# Recognition of a PD(D/E)XK endonuclease domain by a nanobody

A histidine on a short helix marks one edge of the site, which runs across hydrophobic strand residues to a loop aspartate and nearby arginines. The target is a PD(D/E)XK endonuclease domain-containing protein from Pseudomonadota, and the binder is a 124-residue nanobody. All structures and outcomes here are computed, with effects on binding inferred from how modelled complexes score rather than from measurement.

Target sequence: MTSQPLLSGLRLPPVDLPAPAAHDLRHWPNLTSAAVCHHAKQLGAAGEALFDAQTLCFGELSLAVGEFFPFDRLILRAPRPLRVQVKTVTLPSPRGYSVEPRKGYRGSPQGMRRYEDDDFDLLAIVILRESVIAYTADMAPRHHVPLSAITHLRRDPRASFDAALAAIEEAALGSTLPAAPSISAEA

Starting nanobody: QVQLQESGGGLVQAGGSLRLSCAASEHTSSLDGYGWFRQAPGKEREFVAAILSSFGFTYYADSVKGRFTISRDNAKRTQYLQMSSLKPEDTAVYYCAAQDAGRFSLDPSDWDYWGQGTQVTVSS

Structure prediction before any mutation:
Amino acid sequence: MTSQPLLSGLRLPPVDLPAPAAHDLRHWPNLTSAAVCHHAKQLGAAGEALFDAQTLCFGELSLAVGEFFPFDRLILRAPRPLRVQVKTVTLPSPRGYSVEPRKGYRGSPQGMRRYEDDDFDLLAIVILRESVIAYTADMAPRHHVPLSAITHLRRDPRASFDAALAAIEEAALGSTLPAAPSISAEA
Amino acid sequence: QVQLQESGGGLVQAGGSLRLSCAASEHTSSLDGYGWFRQAPGKEREFVAAILSSFGFTYYADSVKGRFTISRDNAKRTQYLQMSSLKPEDTAVYYCAAQDAGRFSLDPSDWDYWGQGTQVTVSS
């Protein structure tokens, strides 16, 4: 068990942290684009933590998955788990927030690559500085959350989540209805 | 090329209801904003309602809030405008429109595709 509390009187003094990364984030939420870019992994982790907290409040349980998967979370639901990609955006443009969920990460041996349409079921766009999340089942190559949507996301945080679930259920019903056998061959 | 076609316009008495439909010839993955605008004779085209369909966000002009409802059926590539409690002031040509998600706004100049328009006339 790694959760054993520290003994009284063993509280550690503050660690003398290196000046760079953590200090750049002290101006949260008023970060420069350089700071956001430099700390993308840490801010991404913060976005995933916000996702976990919000979906717990929705009554959903999820599992974090390893870096080898094309998604970040599994929401545990009947009839089958939902594969969720969590994308964090921090800095607005004048029109809002944009995300490209199909981009790979820089530094892979093959370079950046796109996710396939069937790599995940649900996209959670975490707008970290506003502490809101927009959910969609739409697998478009790019999404844009306008600034005007922030009010919607605050007023009804689960509306887009419920809409996305409904879209997923509708697509599943369409795929399970009786139909002529598929003749299409896969390449 | 996306082509939009409206239907459901017509003559209706004040207080009545009408449902407009707008079907798209094909879907493109960049379109996410779908909306309705209207233009009365001698006036500029004005925003009526919009939906950002990937998230389900809806927007309404103040003059139609509570009376009009926009919706979208992505499988049918069709958006709808349910109009209730119609007033003579709602008389106009109604245009459906679609726009790229990255350009979403309520300004008509930011919309990429437009229908031909359908007349709605509300009699006293």
């Amino acid at each position: 068990m790694t959760s054993q509390p520290l003994l009284s009187g063993l509280r550690l003094p503050p660690v003398d942290l290196p000046a760079p990364a953590a200090h750049d984030l002290r101006h949260w939420p008023n970060l420069t684009s350089a700071a956001v870019c430099h700390h993308a992994k840490q801010l991404g982790a913060a976005g995933e933590a916000l996702f976990d907290a919000q979906t717990l409040c929705f009554g959903e349980l999820s599992l974090a998955v390893g870096e080898f998967f094309p998604f970040d979370r599994l929401i545990l639901r009947a009839p089958r788990p939902l594969r969720v990609q969590v994308k964090t955006v921090t800095l607005p443009s004048p029109r809002g927030y944009s995300v490209e969920p199909r981009k790979g990460y820089r530094g892979s041996p093959q370079g950046m690559r796109r996710y396939e349409d069937d790599d995940f079921d649900l996209l959670a766009i975490v707008i970290l500085r506003e502490s809101v999340i927009a959910y969609t089942a739409d697998m478009a190559p790019r999404h844009h959350v306008p600034l005007s949507a922030i009010t919607h996301l605050r007023r009804d945080p689960r509306a887009s989540f419920d809409a996305a679930l409904a879209a997923i259920e509708e697509a599943a019903l369409g795929s399970t209805l009786p139909a002529a056998p598929s003749i299409s061959a896969e390449a | 090329q996306v082509q939009l076609q409206e239907s459901g316009g017509g003559l209706v008495q004040a207080g009545g209801s009408l449902r407009l439909s707008c079907a798209a010839s094909e879907h493109t993955s960049s379109l996410d904003g779908y909306g309705w605008f209207r233009q009365a004779p001698g006036k500029e085209r004005e925003f009526v309602a919009a939906i950002l369909s990937s998230f389900g966000f809806t927007y309404y002009a103040d003059s139609v809030k509570g009376r009009f409802t926009i919706s979208r059926d992505n499988a049918k590539r069709t958006q709808y405008l349910q109009m209730s409690s119609l007033k003579p002031e709602d008389t106009a040509v109604y245009y459906c429109a679609a726009q790229d998600a990255g350009r979403f706004s309520l300004d008509p100049s930011d919309w990429d595709y437009w229908g031909q328009g359908t007349q709605v006339t509300v009699s006293s």

Numbering is sequential along each chain, not by an antibody scheme. Initially the binder's CDR2 supplies most contacts: Phe55 rests against the target's Ile125, Ala134, Tyr135, Thr136 and Val145, while Phe57, Thr58 and Tyr59 meet the helix bearing that histidine, His152. Each variant is compared with its parent, the best design so far. Substitutions always refer to the binder.

## 1. S29I, Y59L and S105D

This variant ranks worse than the starting design. In CDR2, Tyr59 hydrogen-bonds to the target's Ser148 and packs against it and His152, whereas leucine only grazes the histidine. Neither Ile29 in CDR1 nor Asp105 in CDR3 holds a contact. Losing the tyrosine's ring and hydroxyl is a plausible cause, though not an isolated one.

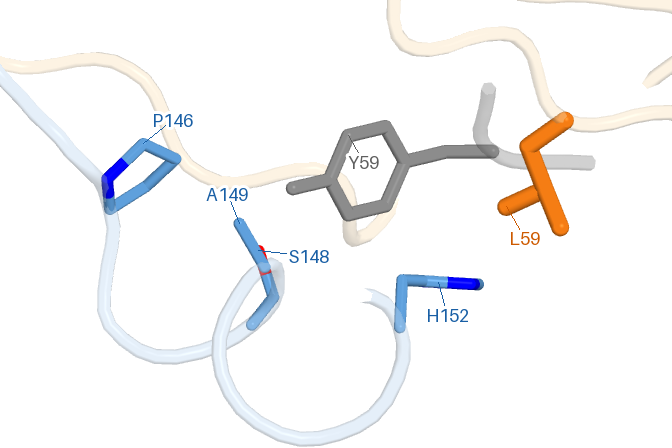
Y59L beside Pro146, Ser148, Ala149 and His152, with the old side chain gray, the new one orange and target residues blue. Throughout, dashed lines are the polar contacts of just the one model drawn; some don't hold up in repeat predictions, and the text doesn't count them.

## 2. S54Y

By the score, S54Y is far inferior. The parent's Ser54, in CDR2, makes a backbone hydrogen bond with the target's Thr136 and lies against Asp138. With tyrosine, no reliable binding arrangement emerges, suggesting that this close approach leaves too little room for a ring.

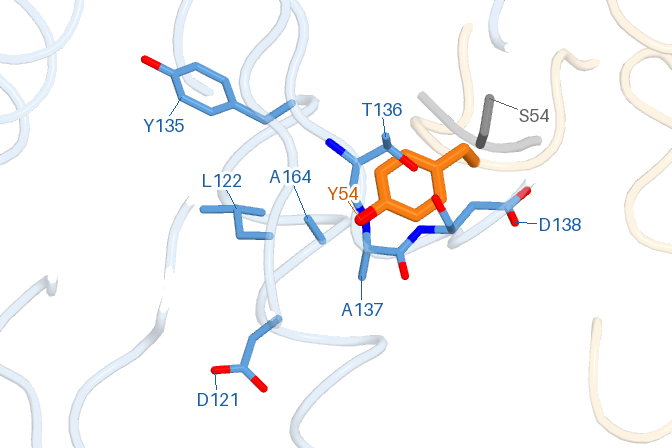
S54Y laid onto the earlier pose, near the target's Tyr135, Thr136, Ala137 and Asp138.

## 3. G102E

G102E ranks better and becomes the parent. At this CDR3 position, glycine only brushes the target's Arg95 and His144. Glutamate forms a salt bridge with Arg142, packs against His144 and makes a backbone hydrogen bond with Arg95. A long acidic side chain appears well matched to this basic patch. The binder's Phe57 also gains contact with the target's Ser160.

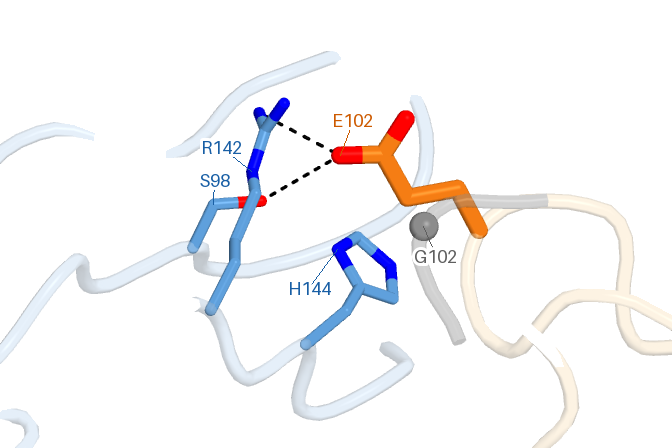
G102E with the target's Ser98, Arg142 and His144.

## 4. S53W

The variant ranks about level with its parent, which is retained. Ser53 in CDR2 has no lasting contact, and tryptophan merely skims the target's Asp138, while the binder's Ser29 gains packing against Pro141. The bulk is probably tolerated because it lies mostly outside the interface.

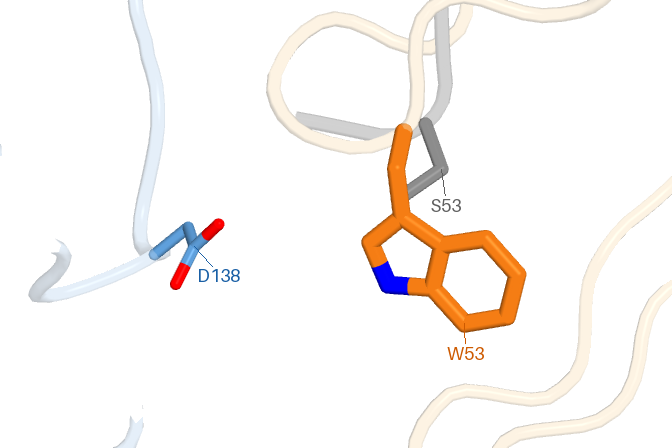
S53W with the target's Asp138.

## 5. S54D, Y59F and F104Y

Together these rank far worse, and the complex cannot be placed with confidence. In the parent, Ser54 hydrogen-bonds to the target's Thr136 and Asp138, so aspartate could bring like charges together. Y59F removes the hydroxyl available to Ser148, and F104Y adds one to a CDR3 ring lightly touching Pro146 and Ser148. Their effects cannot be separated.

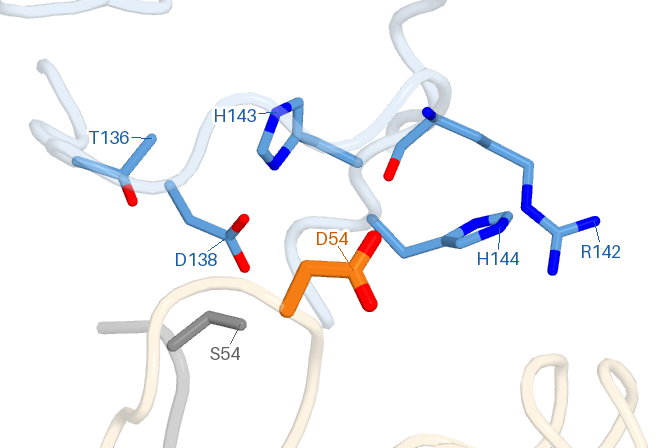
S54D with the target's Thr136, Asp138, Arg142, His143 and His144.

## 6. E102G, R103G and F104Y

This CDR3 variant is far inferior by the score and has no dependable pose. It removes the glutamate paired with the target's Arg142 and an arginine that grazes Arg95, and alters the ring near Pro146. The starting design docks with Gly102, so reversion alone seems an insufficient explanation. Consecutive glycines may loosen the loop, or Tyr104 may fit poorly.

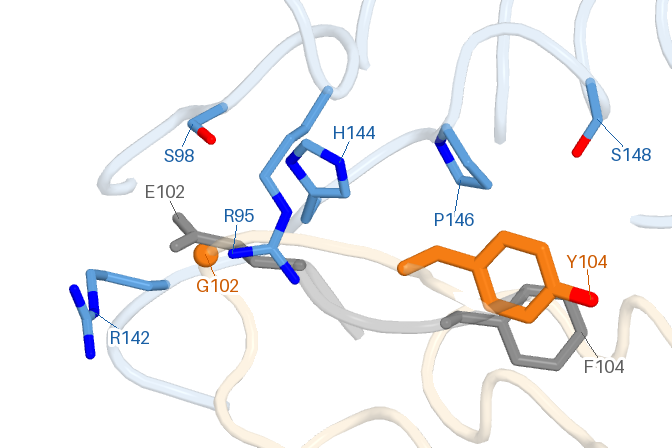
E102G and F104Y with the target's Arg95, Ser98, Arg142, His144, Pro146 and Ser148.

## 7. T58H, E102Q and R103D

The combination ranks worse. Gln102 still packs against the target's His144 and hydrogen-bonds to Ser98, but gives up the Arg142 salt bridge and the backbone bond with Arg95. Asp103 gains a salt bridge to Arg95, while His58 loses threonine's faint contact with His152. The new ion pair apparently fails to offset the other changes.

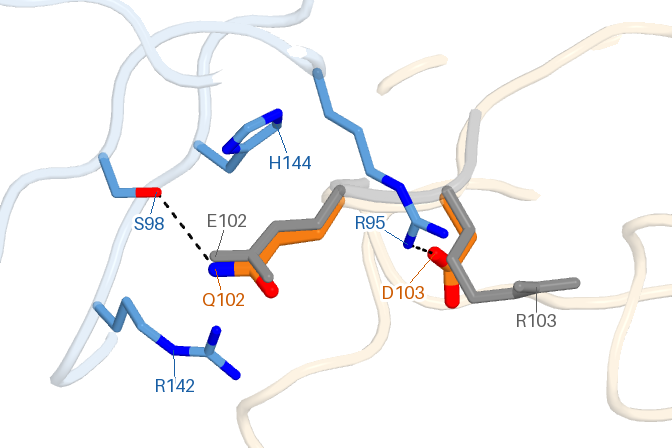
E102Q and R103D with the target's Arg95, Ser98, Arg142 and His144.

## 8. L52N

L52N ranks far worse. Leu52 in CDR2 packs against the target's Pro146, and asparagine leaves the model without a credible docking position. A polar amide is presumably a poor partner for the proline's nonpolar ring.

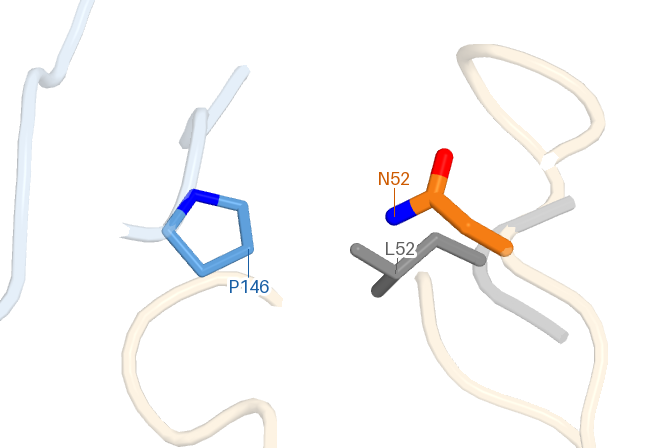
L52N with the target's Pro146.

## 9. T28D, S53W and L106F

This variant is superior by the score, and all three substitutions carry forward. None of these positions, one in each CDR, touches the target consistently before or after. Elsewhere, the binder's Tyr59 gains packing against Ser148, and Phe104 against Pro146. An indirect effect on loop shape is possible, but the contacts do not identify the substitution responsible.

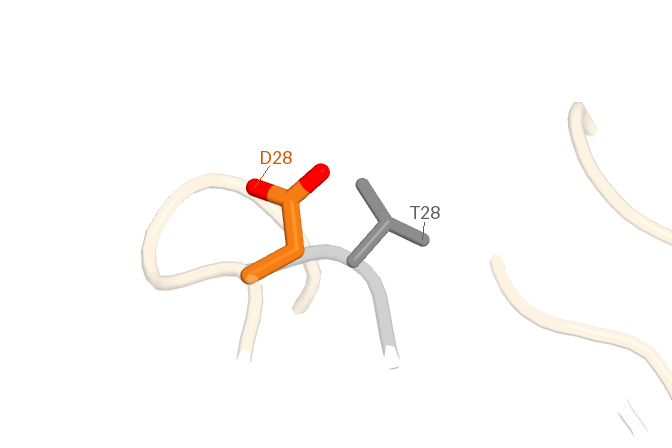
T28D, with no target residue close enough to be drawn.

## 10. T58P

With T58P the design ranks better, giving a new parent. Threonine makes only glancing contact with the target's His152, whereas proline packs against it and the backbone forms a hydrogen bond to it. Proline may steady this part of CDR2 against the helix, outweighing a hydrogen bond lost between the binder's Glu102 and the target's Ser98.

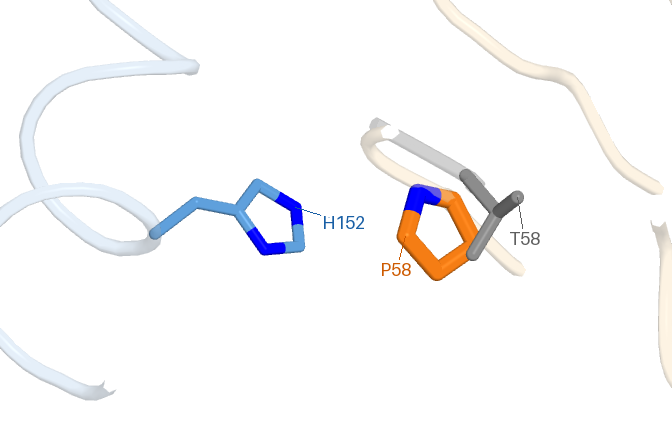
T58P with the target's His152.

## 11. P58E, R103D and S109E

The score places this variant far below its parent. Glu58 keeps little of proline's contact with the target's His152, Asp103 again pairs with Arg95, and CDR3 position 109 remains out of contact. The nanobody shifts, losing Tyr59's hydrogen bonds to Ser148 and Ala149 and Ser29's packing on Ala140. That displacement may explain the decline, but cannot be traced to one substitution.

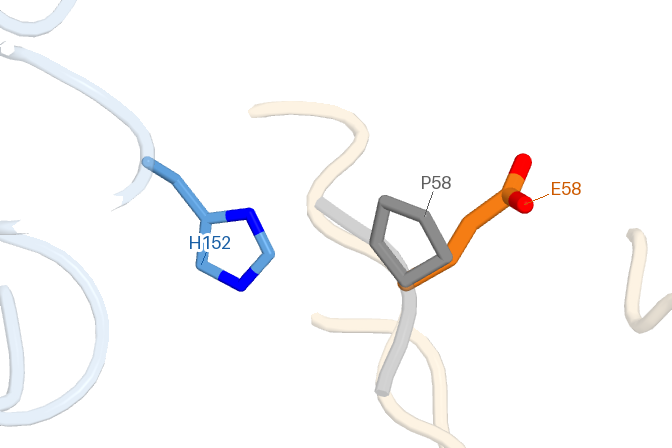
P58E with the target's His152.

## 12. L52F

L52F is far inferior by the score. Leucine's packing against the target's Pro146 gives way to a complex with no well-defined pose. Since both asparagine and phenylalanine fare badly here, the position seems to require leucine's size and shape as well as its hydrophobicity.

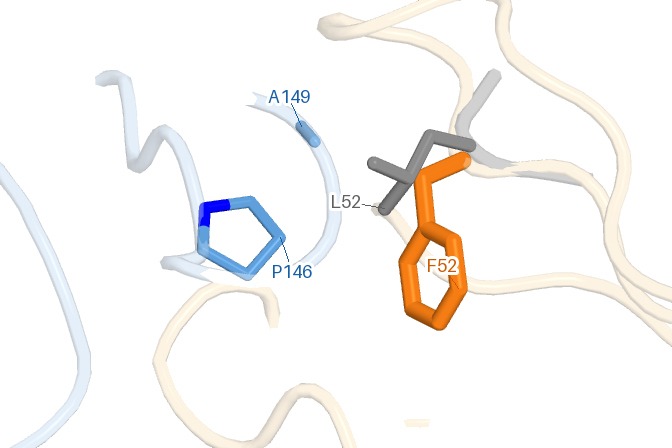
L52F laid onto the earlier pose, with the target's Pro146 and Ala149.

## 13. F55L, R103T and F104Y

These substitutions rank far worse, with no trustworthy pose. Leucine may underfill the patch that Phe55 covers on the target, around Ile125, Tyr135 and Val145. However, the variant also changes the binder's Arg103, which skims Arg95, and Phe104, which packs on Pro146, so the cause remains uncertain.

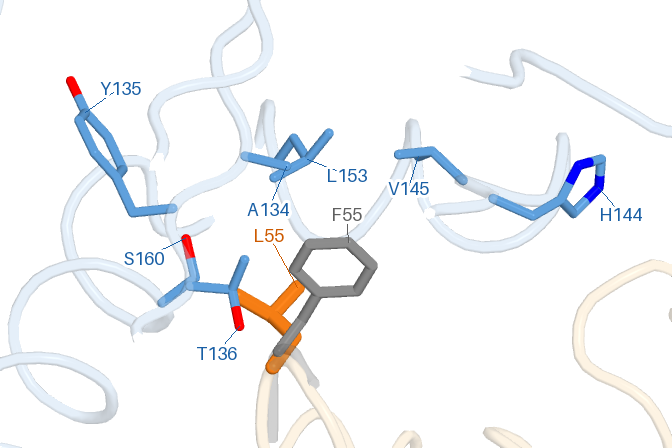
F55L laid onto the earlier pose, with target residues including Ala134, Tyr135, Thr136 and Val145.

## 14. F57L, P58E and D107S

The variant ranks better and replaces the parent. Leu57 preserves phenylalanine's contacts with the target's Ala149, His152, Leu153 and Ser160 and adds Ala159, suggesting a closer fit among these helical residues. CDR3 position 107 stays out of contact. The gain comes although Glu58 only grazes His152, Tyr59 loses a hydrogen bond to Ser148, and Ser29 leaves Ala140. Proline at 58 is thus dispensable here, though no single substitution can take the credit.

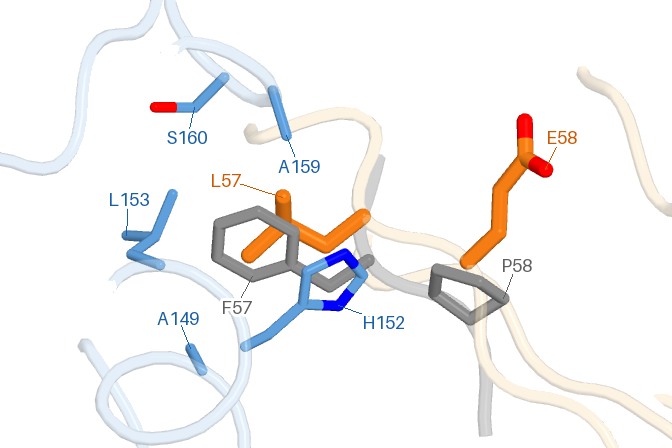
F57L and P58E with the target's Ala149, His152, Leu153, Ala159 and Ser160.

## 15. Y59P, F104Y and F106Y

This set ranks far worse. Pro59 still touches the target's His152, but loses tyrosine's packing on Ser148 and its hydrogen bonds to the backbone of Ser148 and Ala149. The binder's Leu57 also parts from Ala149 and Ala159. Tyr104 keeps the Pro146 contact, and Tyr106 gains packing on Ser148 and a hydrogen bond to His152. These additions apparently cannot compensate for CDR2's weakened modelled hold on the helix.

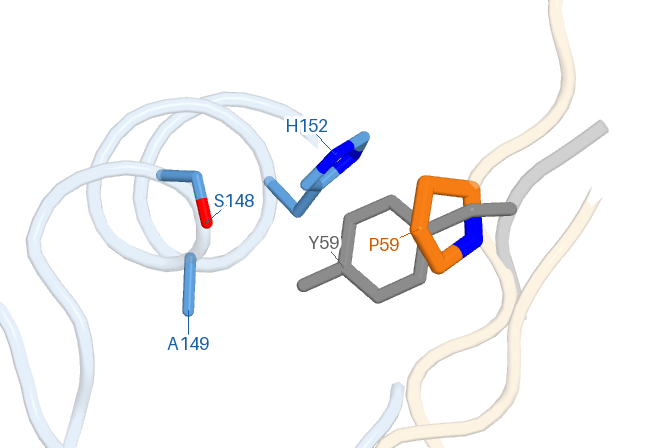
Y59P with the target's Ser148, Ala149 and His152.

## The resulting design

The best design is variant 14, which carries T28D, S53W, F57L, T58E, G102E, L106F and D107S. It ranks far better than the start, and its interface is predicted with confidence.

Final nanobody: QVQLQESGGGLVQAGGSLRLSCAASEHDSSLDGYGWFRQAPGKEREFVAAILWSFGLEYYADSVKGRFTISRDNAKRTQYLQMSSLKPEDTAVYYCAAQDAERFSFSPSDWDYWGQGTQVTVSS

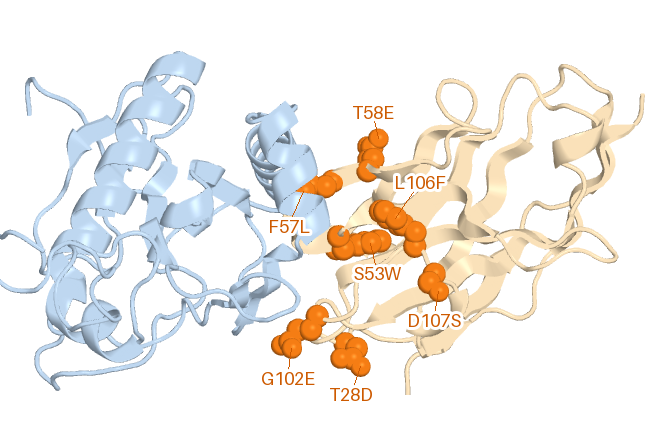
The final complex, with the target pale blue, the binder pale orange and side chains that differ from the start as orange spheres.

## What this target asks of a binder

The predictions favor an interface carried by CDR2. They support leucine at 52 against the target's Pro146, a small serine at 54 beside Thr136 and Asp138, and phenylalanine at 55 on the hydrophobic strand surface. Toward the helix, they favor a hydrophobic residue at 57, leucine in the best design, and Tyr59 for both packing and hydrogen bonding. Position 58 is more permissive. In CDR3, they favor Glu102 paired with the target's Arg142, and Phe104 on Pro146.

The clearest changes to avoid are asparagine or phenylalanine at 52 and tyrosine at 54. Aspartate at 54 or 103, leucine at 55, tyrosine at 104 and replacements of Tyr59 appear only in poorer combinations, so their individual predicted costs remain uncertain.